Designing a minibinder for a Sphingomonas DUF6265 protein

The target is a DUF6265 domain-containing protein from Sphingomonas, possibly represented here by a single domain. The site spans several strands and their neighbouring loops, with a mix of aromatic and charged side chains.

Target sequence: MLLFLAPLLFDAQTPDLGWLVGHWCTEPKNGGVTCENWAPMQGGAMRGTGTSEKAGKVTANEAMTILISDSGVVFHAEPANQPPADFRAVKLDAAARSVTFEDATHDYPQRVRYWREGEALLAEISLADGSQARRWRFQRVK

Starting binder, 69 residues: MRLLIIPLPNMRKGLDAILIYNLDTGEAILIVYDPDGLTEDEDDDDIKITVVPVPPERVKARLEAEAAQ

Computed backbone of the complex, before any changes:
């Protein structure tokens, strides 16, 4: 008696965002530092946190989630004391280690980008056309 | 001239912003400030100012939100 249940091959067309995982901080500058922590994908979500500090005081924080579903990939941001915001992925390129999220209906930002340059992680926010860009360069922290 | 001023403190990653709607023209001015010097750009103005294109429906939505207070 031979019962075979062939394993279901599931083709996870899940974007590979593993290059984003880690604890990342800018080089300290004038007593200021920004850090982000990105956890591995779990249950269709990557959870992130961000903090900014100046002179040992927290000046900003936010919770972030990248949600992956059949309807696409969404960057969900929850800045402290601000309404949550959602940005849909418009470009994902795992080989280039790059992702771009947009929502042109927001006042600012309308675009959020992450990418790697060598060992660095870059984050950028801007208007949807790329103007008014502000960029952070992070190094991995152990 | 009627203005709607929206402060956006702690907007993202330590930036502050102010958005100023001109309710008569439908234009907005975005002022972005990096008070802690945390961004990479060494083009060193802590303050960037631009005119933001604001669709008419967004202006209408902001006016309606203000009137609902």
């Amino acid at each position: 008696m031979l019962l075979f249940l062939a394993p279901l091959l599931f083709d996870a067309q899940t974007p590979d965002l593993g290059w984003l995982v880690g604890h990342w901080c800018t080089e300290p500058k004038n007593g200021g530092v920004t850090c982000e922590n990105w956890a591995p994908m779990q249950g269709g979500a990557m959870r992130g946190t961000g903090t900014s500090e100046k002179a040992g005081k927290v000046t900003a924080n936010e919770a972030m989630t990248i949600l992956i579903s059949d309807s696409g990939v969404v960057f969900h941001a929850e800045p402290a004391n601000q309404p949550p915001a959602d940005f849909r992925a418009v470009k994902l390129d795992a080989a280039a280690r790059s992702v771009t999220f947009e929502d042109a209906t927001h006042d600012y930002p309308q675009r959020v980008r992450y990418w790697r340059e060598g060992e660095a992680l870059l984050a950028e926010i801007s208007l949807a056309d790329g103007s008014q860009a502000r960029r952070w360069r992070f190094q991995r922290v152990k | 001239m009627r203005l709607l001023i929206i402060p956006l403190p702690n907007m993202r990653k330590g930036l502050d912003a102010i958005l100023i709607y001109n309710l008569d023209t439908g234009e907005a001015i975005l002022i972005v400030y990096d008070p802690d010097g945390l961004t990479e750009d060494e083009d060193d103005d802590d303050i960037k100012i631009t005119v933001v294109p604001v669709p008419p429906e967004r202006v209408k939505a902001r006016l309606e939100a203000e009137a609902a207070q």

All structures and outcomes here are computed by a model, so they are plausible predictions that no measurement has confirmed. Each trial edits the baseline, meaning the best binder so far.

What does I49R do, at a loop position that only grazes target Gln132? It is predicted to be harmless but no improvement, so the baseline stays. The arginine just brushes target Gln132 and Arg134, probably too lightly for its charge to matter.

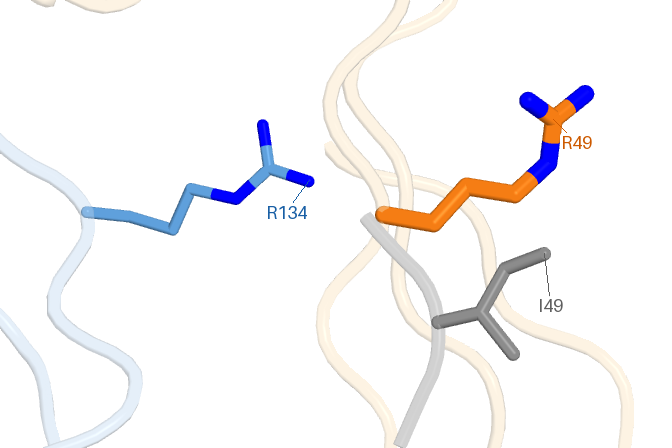
I49R near target Arg134, with the old binder laid onto the new pose, the old side chain gray, the new one orange and the target blue. Each close-up shows one of several predicted models, with close polar atoms joined by dashes; a bond that most other predictions lack is treated as absent in the text.

How does P9R/R12K/D45L fare? Binder Pro9 makes a backbone hydrogen bond to target Gln82, and binder Asp45 skims target Arg134. Binder Arg12 forms a salt bridge with target Glu62 and lies against target Pro109 and Ile125. The variant is predicted to bind worse and is dropped. The model cannot place it reliably. Losing proline's rigidity or arginine's reach could be responsible, but the edits cannot be separated.

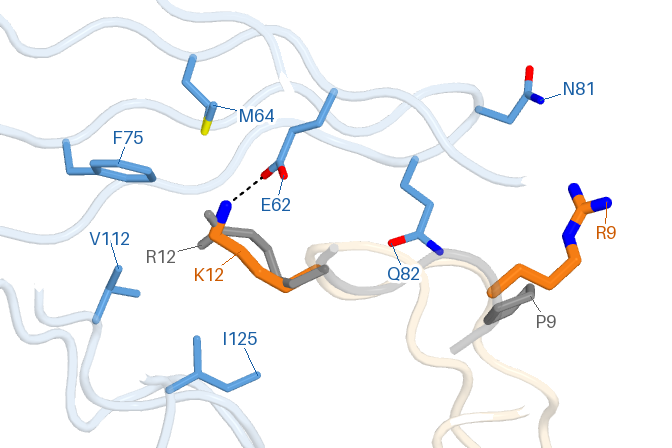
R12K and P9R, with target residues including Glu62, Gln82 and Ile125.

What if two charges are reversed with D34R/K48E? Binder Asp34 forms a salt bridge with target Arg134. Binder Lys48 rests against that same arginine, despite their like charges, and hydrogen-bonds to the backbone of target Ala133. Predicted affinity is lower, and the baseline stands. No dependable pose emerges. Any repulsion relieved at position 48 may simply return at position 34, at the cost of a salt bridge.

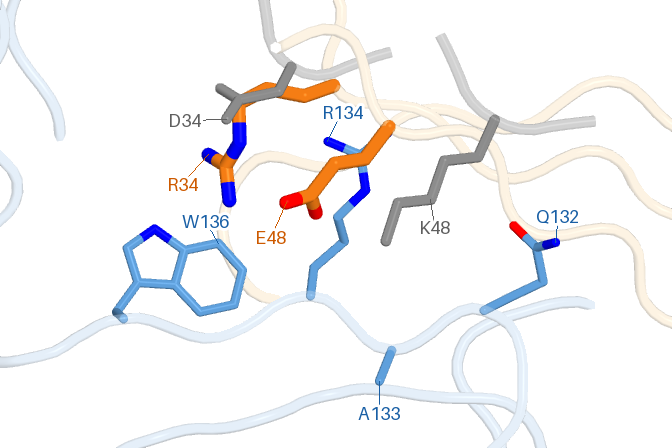
K48E and D34R laid onto the earlier pose, with target Gln132, Ala133, Arg134 and Trp136.

What follows from E40D/T50V/V52L? Binder Glu40 pairs backbone to backbone with target Arg135 and forms a salt bridge with target Arg137. On a binder strand, Thr50 touches target Gln132, while Val52 scarcely reaches target Leu127. The set is predicted to be tolerated, without gain, and is not kept. The aspartate preserves both bonds, the valine still meets Gln132, and the leucine contacts target Tyr108 and Leu127. Hydrogen bonds come and go elsewhere, so the effects may cancel.

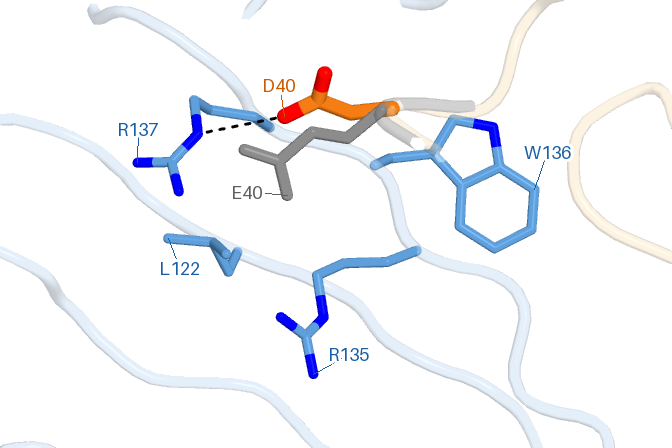
E40D with target Leu122, Arg135, Trp136 and Arg137.

Does E42W matter, given that this loop glutamate has no lasting contact with the target? By the model, the variant is far less likely to bind, and it is discarded. Its placement is uncertain, and the contacts do not explain the loss. Perhaps a bulky ring in place of a water-friendly charge disturbs the loop.

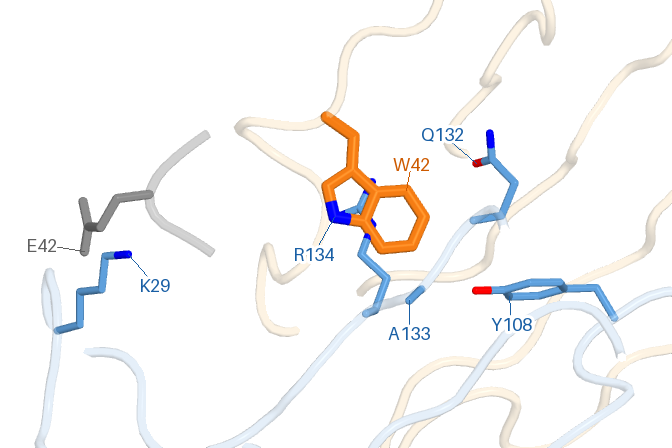
E42W laid onto the earlier pose, with target residues including Lys29, Tyr108 and Arg134.

What about L19N/D34W/K48R? Binder Leu19, on a strand, lies against target Asp107, while binder Asp34 and Lys48 both meet target Arg134. The combination is predicted to be severely damaging, leaving the baseline unchanged. There is no trustworthy pose to inspect. Removing the Asp34 salt bridge is again a suspect, though a polar asparagine could also unsettle the strand.

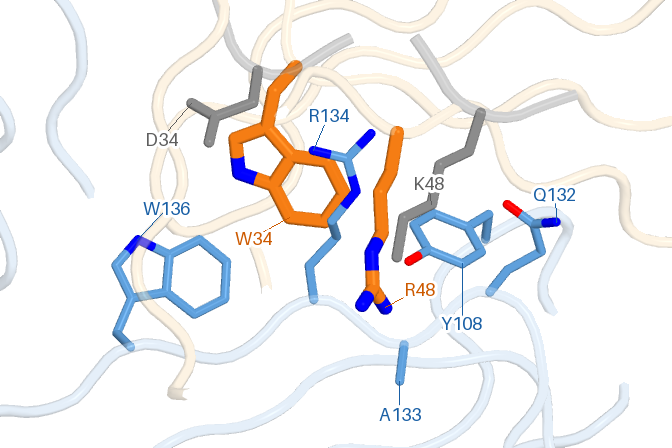
K48R and D34W laid onto the earlier pose, with target residues including Ala133, Arg134 and Trp136.

How does the binder respond to R12P/T39A? Its Arg12 holds the salt bridge to target Glu62, and its Thr39 lies in a loop along target Arg134, Arg135 and Trp136. Predicted affinity is much higher, and this becomes the baseline. The proline nestles against target Pro79 and Pro109. The alanine still touches Trp136, and its backbone hydrogen-bonds to target Lys29. Proline may suit this nonpolar patch while stiffening its loop, and alanine may let the other loop settle, but neither edit is tested alone.

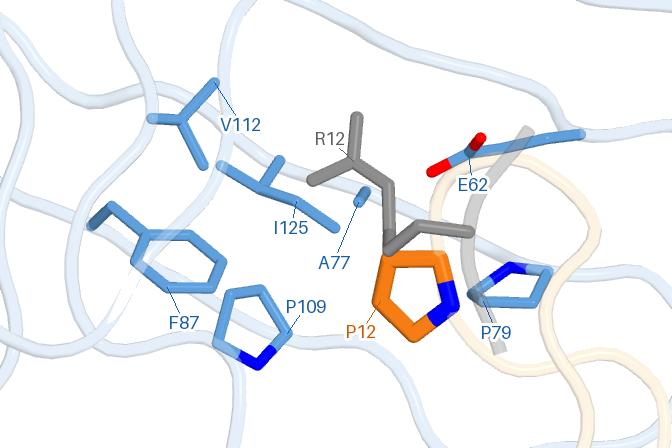
R12P with target residues including Glu62, Pro79 and Pro109.

What happens with V32Y/V54Y, where the binder's valines rest on target Tyr108 and Asp107, respectively? The pair is predicted to bind far worse and is set aside. Binder Tyr32 keeps its predecessor's contacts and adds a hydrogen bond to the backbone of target Tyr108, whereas binder Tyr54 hardly meets Asp107. One or both rings may be too large for a place that valine fits.

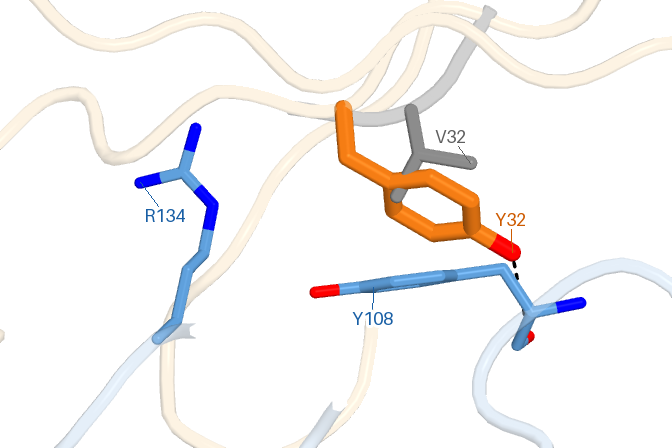
V32Y with target Tyr108 and Arg134.

What is the effect of L38N/A39D? In this binder loop, Leu38 touches target Gly32 and Ala39 touches target Trp136. The edits are predicted to be harmful and are not carried forward. Yet the asparagine hydrogen-bonds to target Thr34 and the backbone of target Val33, and the aspartate gains a salt bridge to target Arg134. These bonds may not repay the cost of stripping water from polar groups, and binder Asp44 also loses a salt bridge to target Lys54.

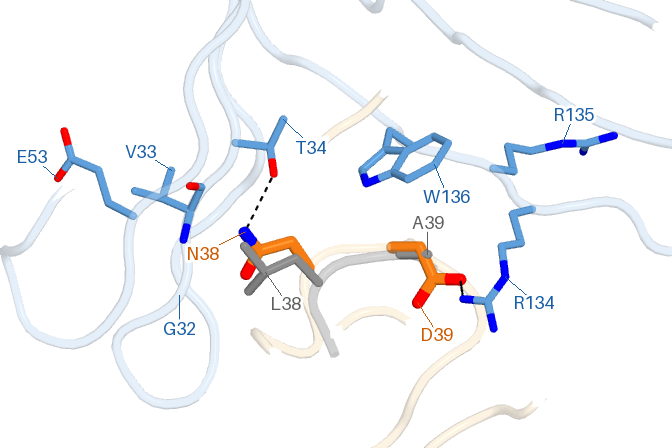
L38N and A39D with target residues including Val33, Thr34, Arg134 and Trp136.

Where does D36S/D46E/A61Q lead? Binder Asp36 hydrogen-bonds to target Lys54 and Thr59, while binder Asp46, in a loop, and Ala61, in the helix, make no stable target contact. This variant is predicted to bind better and takes over as the baseline. Neither the serine nor the glutamate holds a contact, but the glutamine reaches target Pro83. The benefit could come from that longer helix side chain or from releasing the loop around position 36.

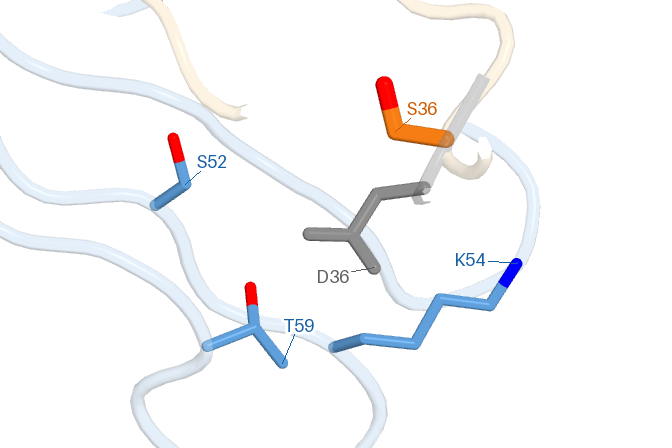
D36S with target Ser52, Lys54 and Thr59.

What does K13V change? This binder loop lysine forms a salt bridge with target Glu36, hydrogen-bonds to target Tyr114 and lies along target Trp136. Predicted affinity is lower, so lysine stays. Valine touches target Ile125 and makes a backbone hydrogen bond to target Glu62, but gives up the lysine's partners. It probably lacks both the length and the positive charge that this spot favors.

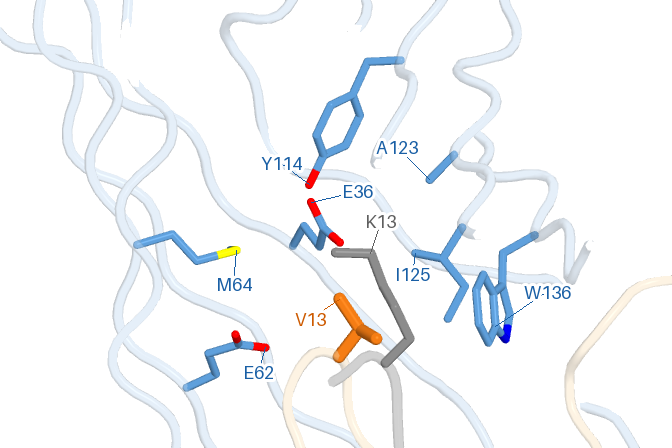
K13V with target residues including Glu36, Tyr114, Ile125 and Trp136.

How does G37W/A39W/Q69L compare? Binder Gly37 makes a backbone hydrogen bond to target Lys29, binder Ala39 sits against target Trp136, and the binder's terminal Gln69 hydrogen-bonds to the backbone of target Asn81. The model makes this variant less likely to bind, and the baseline holds. Binder Trp37 finds no steady partner, binder Trp39 meets target Lys54 instead, and the leucine touches Asn81 without the hydrogen bond. Bulky rings may displace the loop, since neighbouring binder Leu38 loses contacts too.

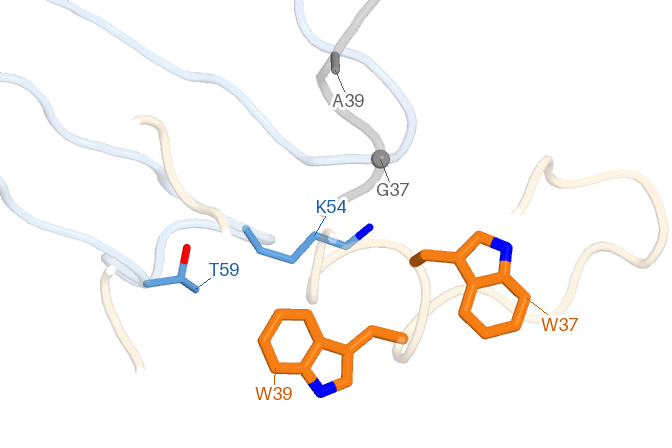
A39W and G37W with target Lys54 and Thr59, the old binder laid onto the new pose.

Does D16G make a difference, at a strand position with no lasting target contact? It is predicted to be advantageous and joins the baseline. Glycine has no steady contact either, so the effect appears indirect. Nearby, binder Asn10 gains hydrogen bonds to the backbones of target Asn61 and Ala80, and binder Lys13 gains a backbone hydrogen bond to target Trp136 while losing its bond to target Tyr114. Glycine's backbone freedom may help the preceding loop seat itself.

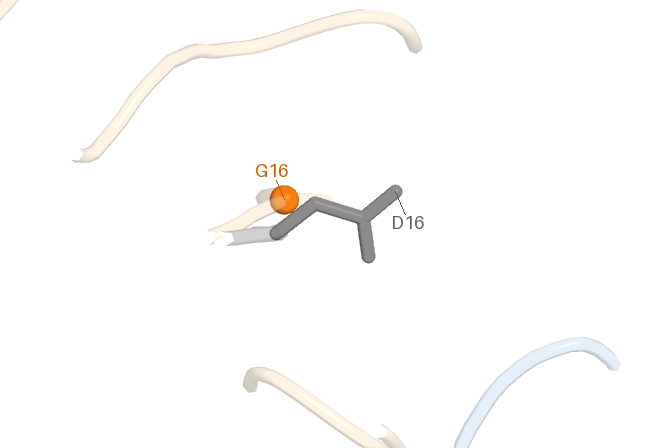
D16G, with no target residue near enough to be drawn.

What comes of V54A, which shortens the loop side chain resting on target Asp107? The edit is predicted to be very harmful, and valine is retained. Alanine loses the contact and the binder shifts, breaking the bonds from its Asn10 to target Asn61 and Ala80. Together with the earlier tyrosine variant, this suggests that a valine-sized side chain helps set the binder's position.

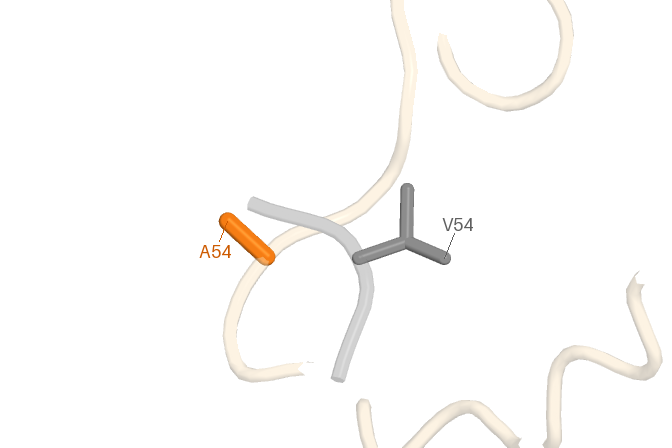
V54A, with the old binder laid onto the new pose.

What does L15F/V52W/V54R bring? Binder Leu15 lies against target Arg134 and Trp136, binder Val52 against target Asp107 and Leu127, and binder Val54 against Asp107 as well. Predicted affinity is much lower, so none of these edits is kept. The model offers no reliable arrangement. All three side chains grow, making crowding plausible, although losing Val54 might be enough by itself.

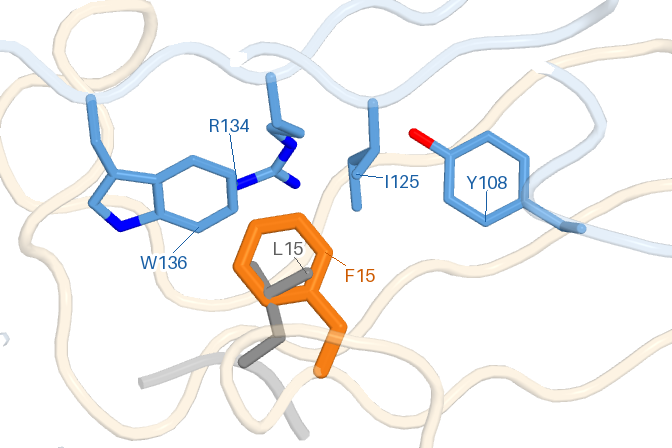
L15F with target Tyr108, Ile125, Arg134 and Trp136.

What happens when E40Q neutralizes the binder glutamate that pairs with target Arg137 and shares a backbone hydrogen bond with target Arg135? Predicted affinity is about the same, and the baseline remains. Glutamine keeps the backbone bond but loses the salt bridge, which suggests that this charge pair contributes little.

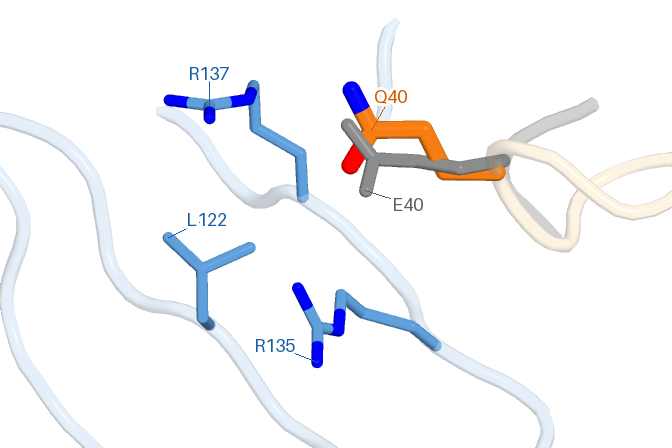
E40Q with target Leu122, Arg135 and Arg137.

The best design overall carries R12P/D16G/D36S/T39A/D46E/A61Q and is predicted to bind far better than the start.

Final sequence: MRLLIIPLPNMPKGLGAILIYNLDTGEAILIVYDPSGLAEDEDDDEIKITVVPVPPERVKQRLEAEAAQ

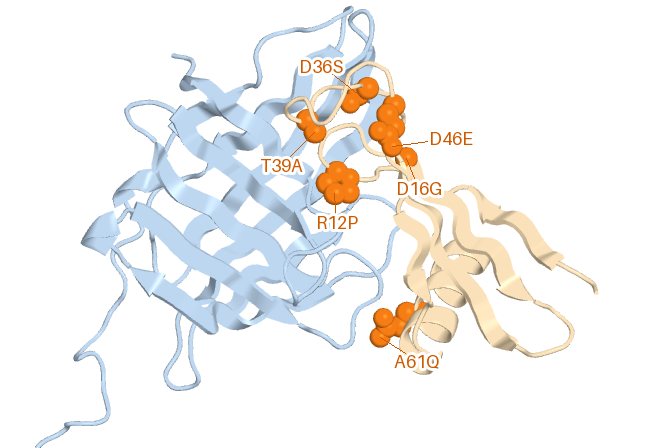
The whole final complex, with the target pale blue, the binder pale orange and side chains that differ from the start as orange spheres.

The predictions favor a long, positive side chain at binder position 13, reaching target Glu36 and Trp136, and a compact, branched valine at binder position 54, against target Asp107. They also favor glycine at binder position 16 and, as a pair, proline at 12 and alanine at 39. The binder's aliphatic Leu15, Val32, Leu38 and Val52 supply further modelled packing, and its helix offers Arg58 and Arg62 to target Asp107 and Gln61 to target Pro83. At binder position 40, the backbone bond to target Arg135 survives both substitutions, while the charge appears optional.

The predictions disfavor trimming binder Lys13 or Val54 and placing tryptophan at position 42. With less certainty, because the edits come in groups, they argue against replacing binder Asp34 and Lys48 together, crowding the interface with large aromatic rings, and making binder positions 38 and 39 polar, even when new hydrogen bonds result.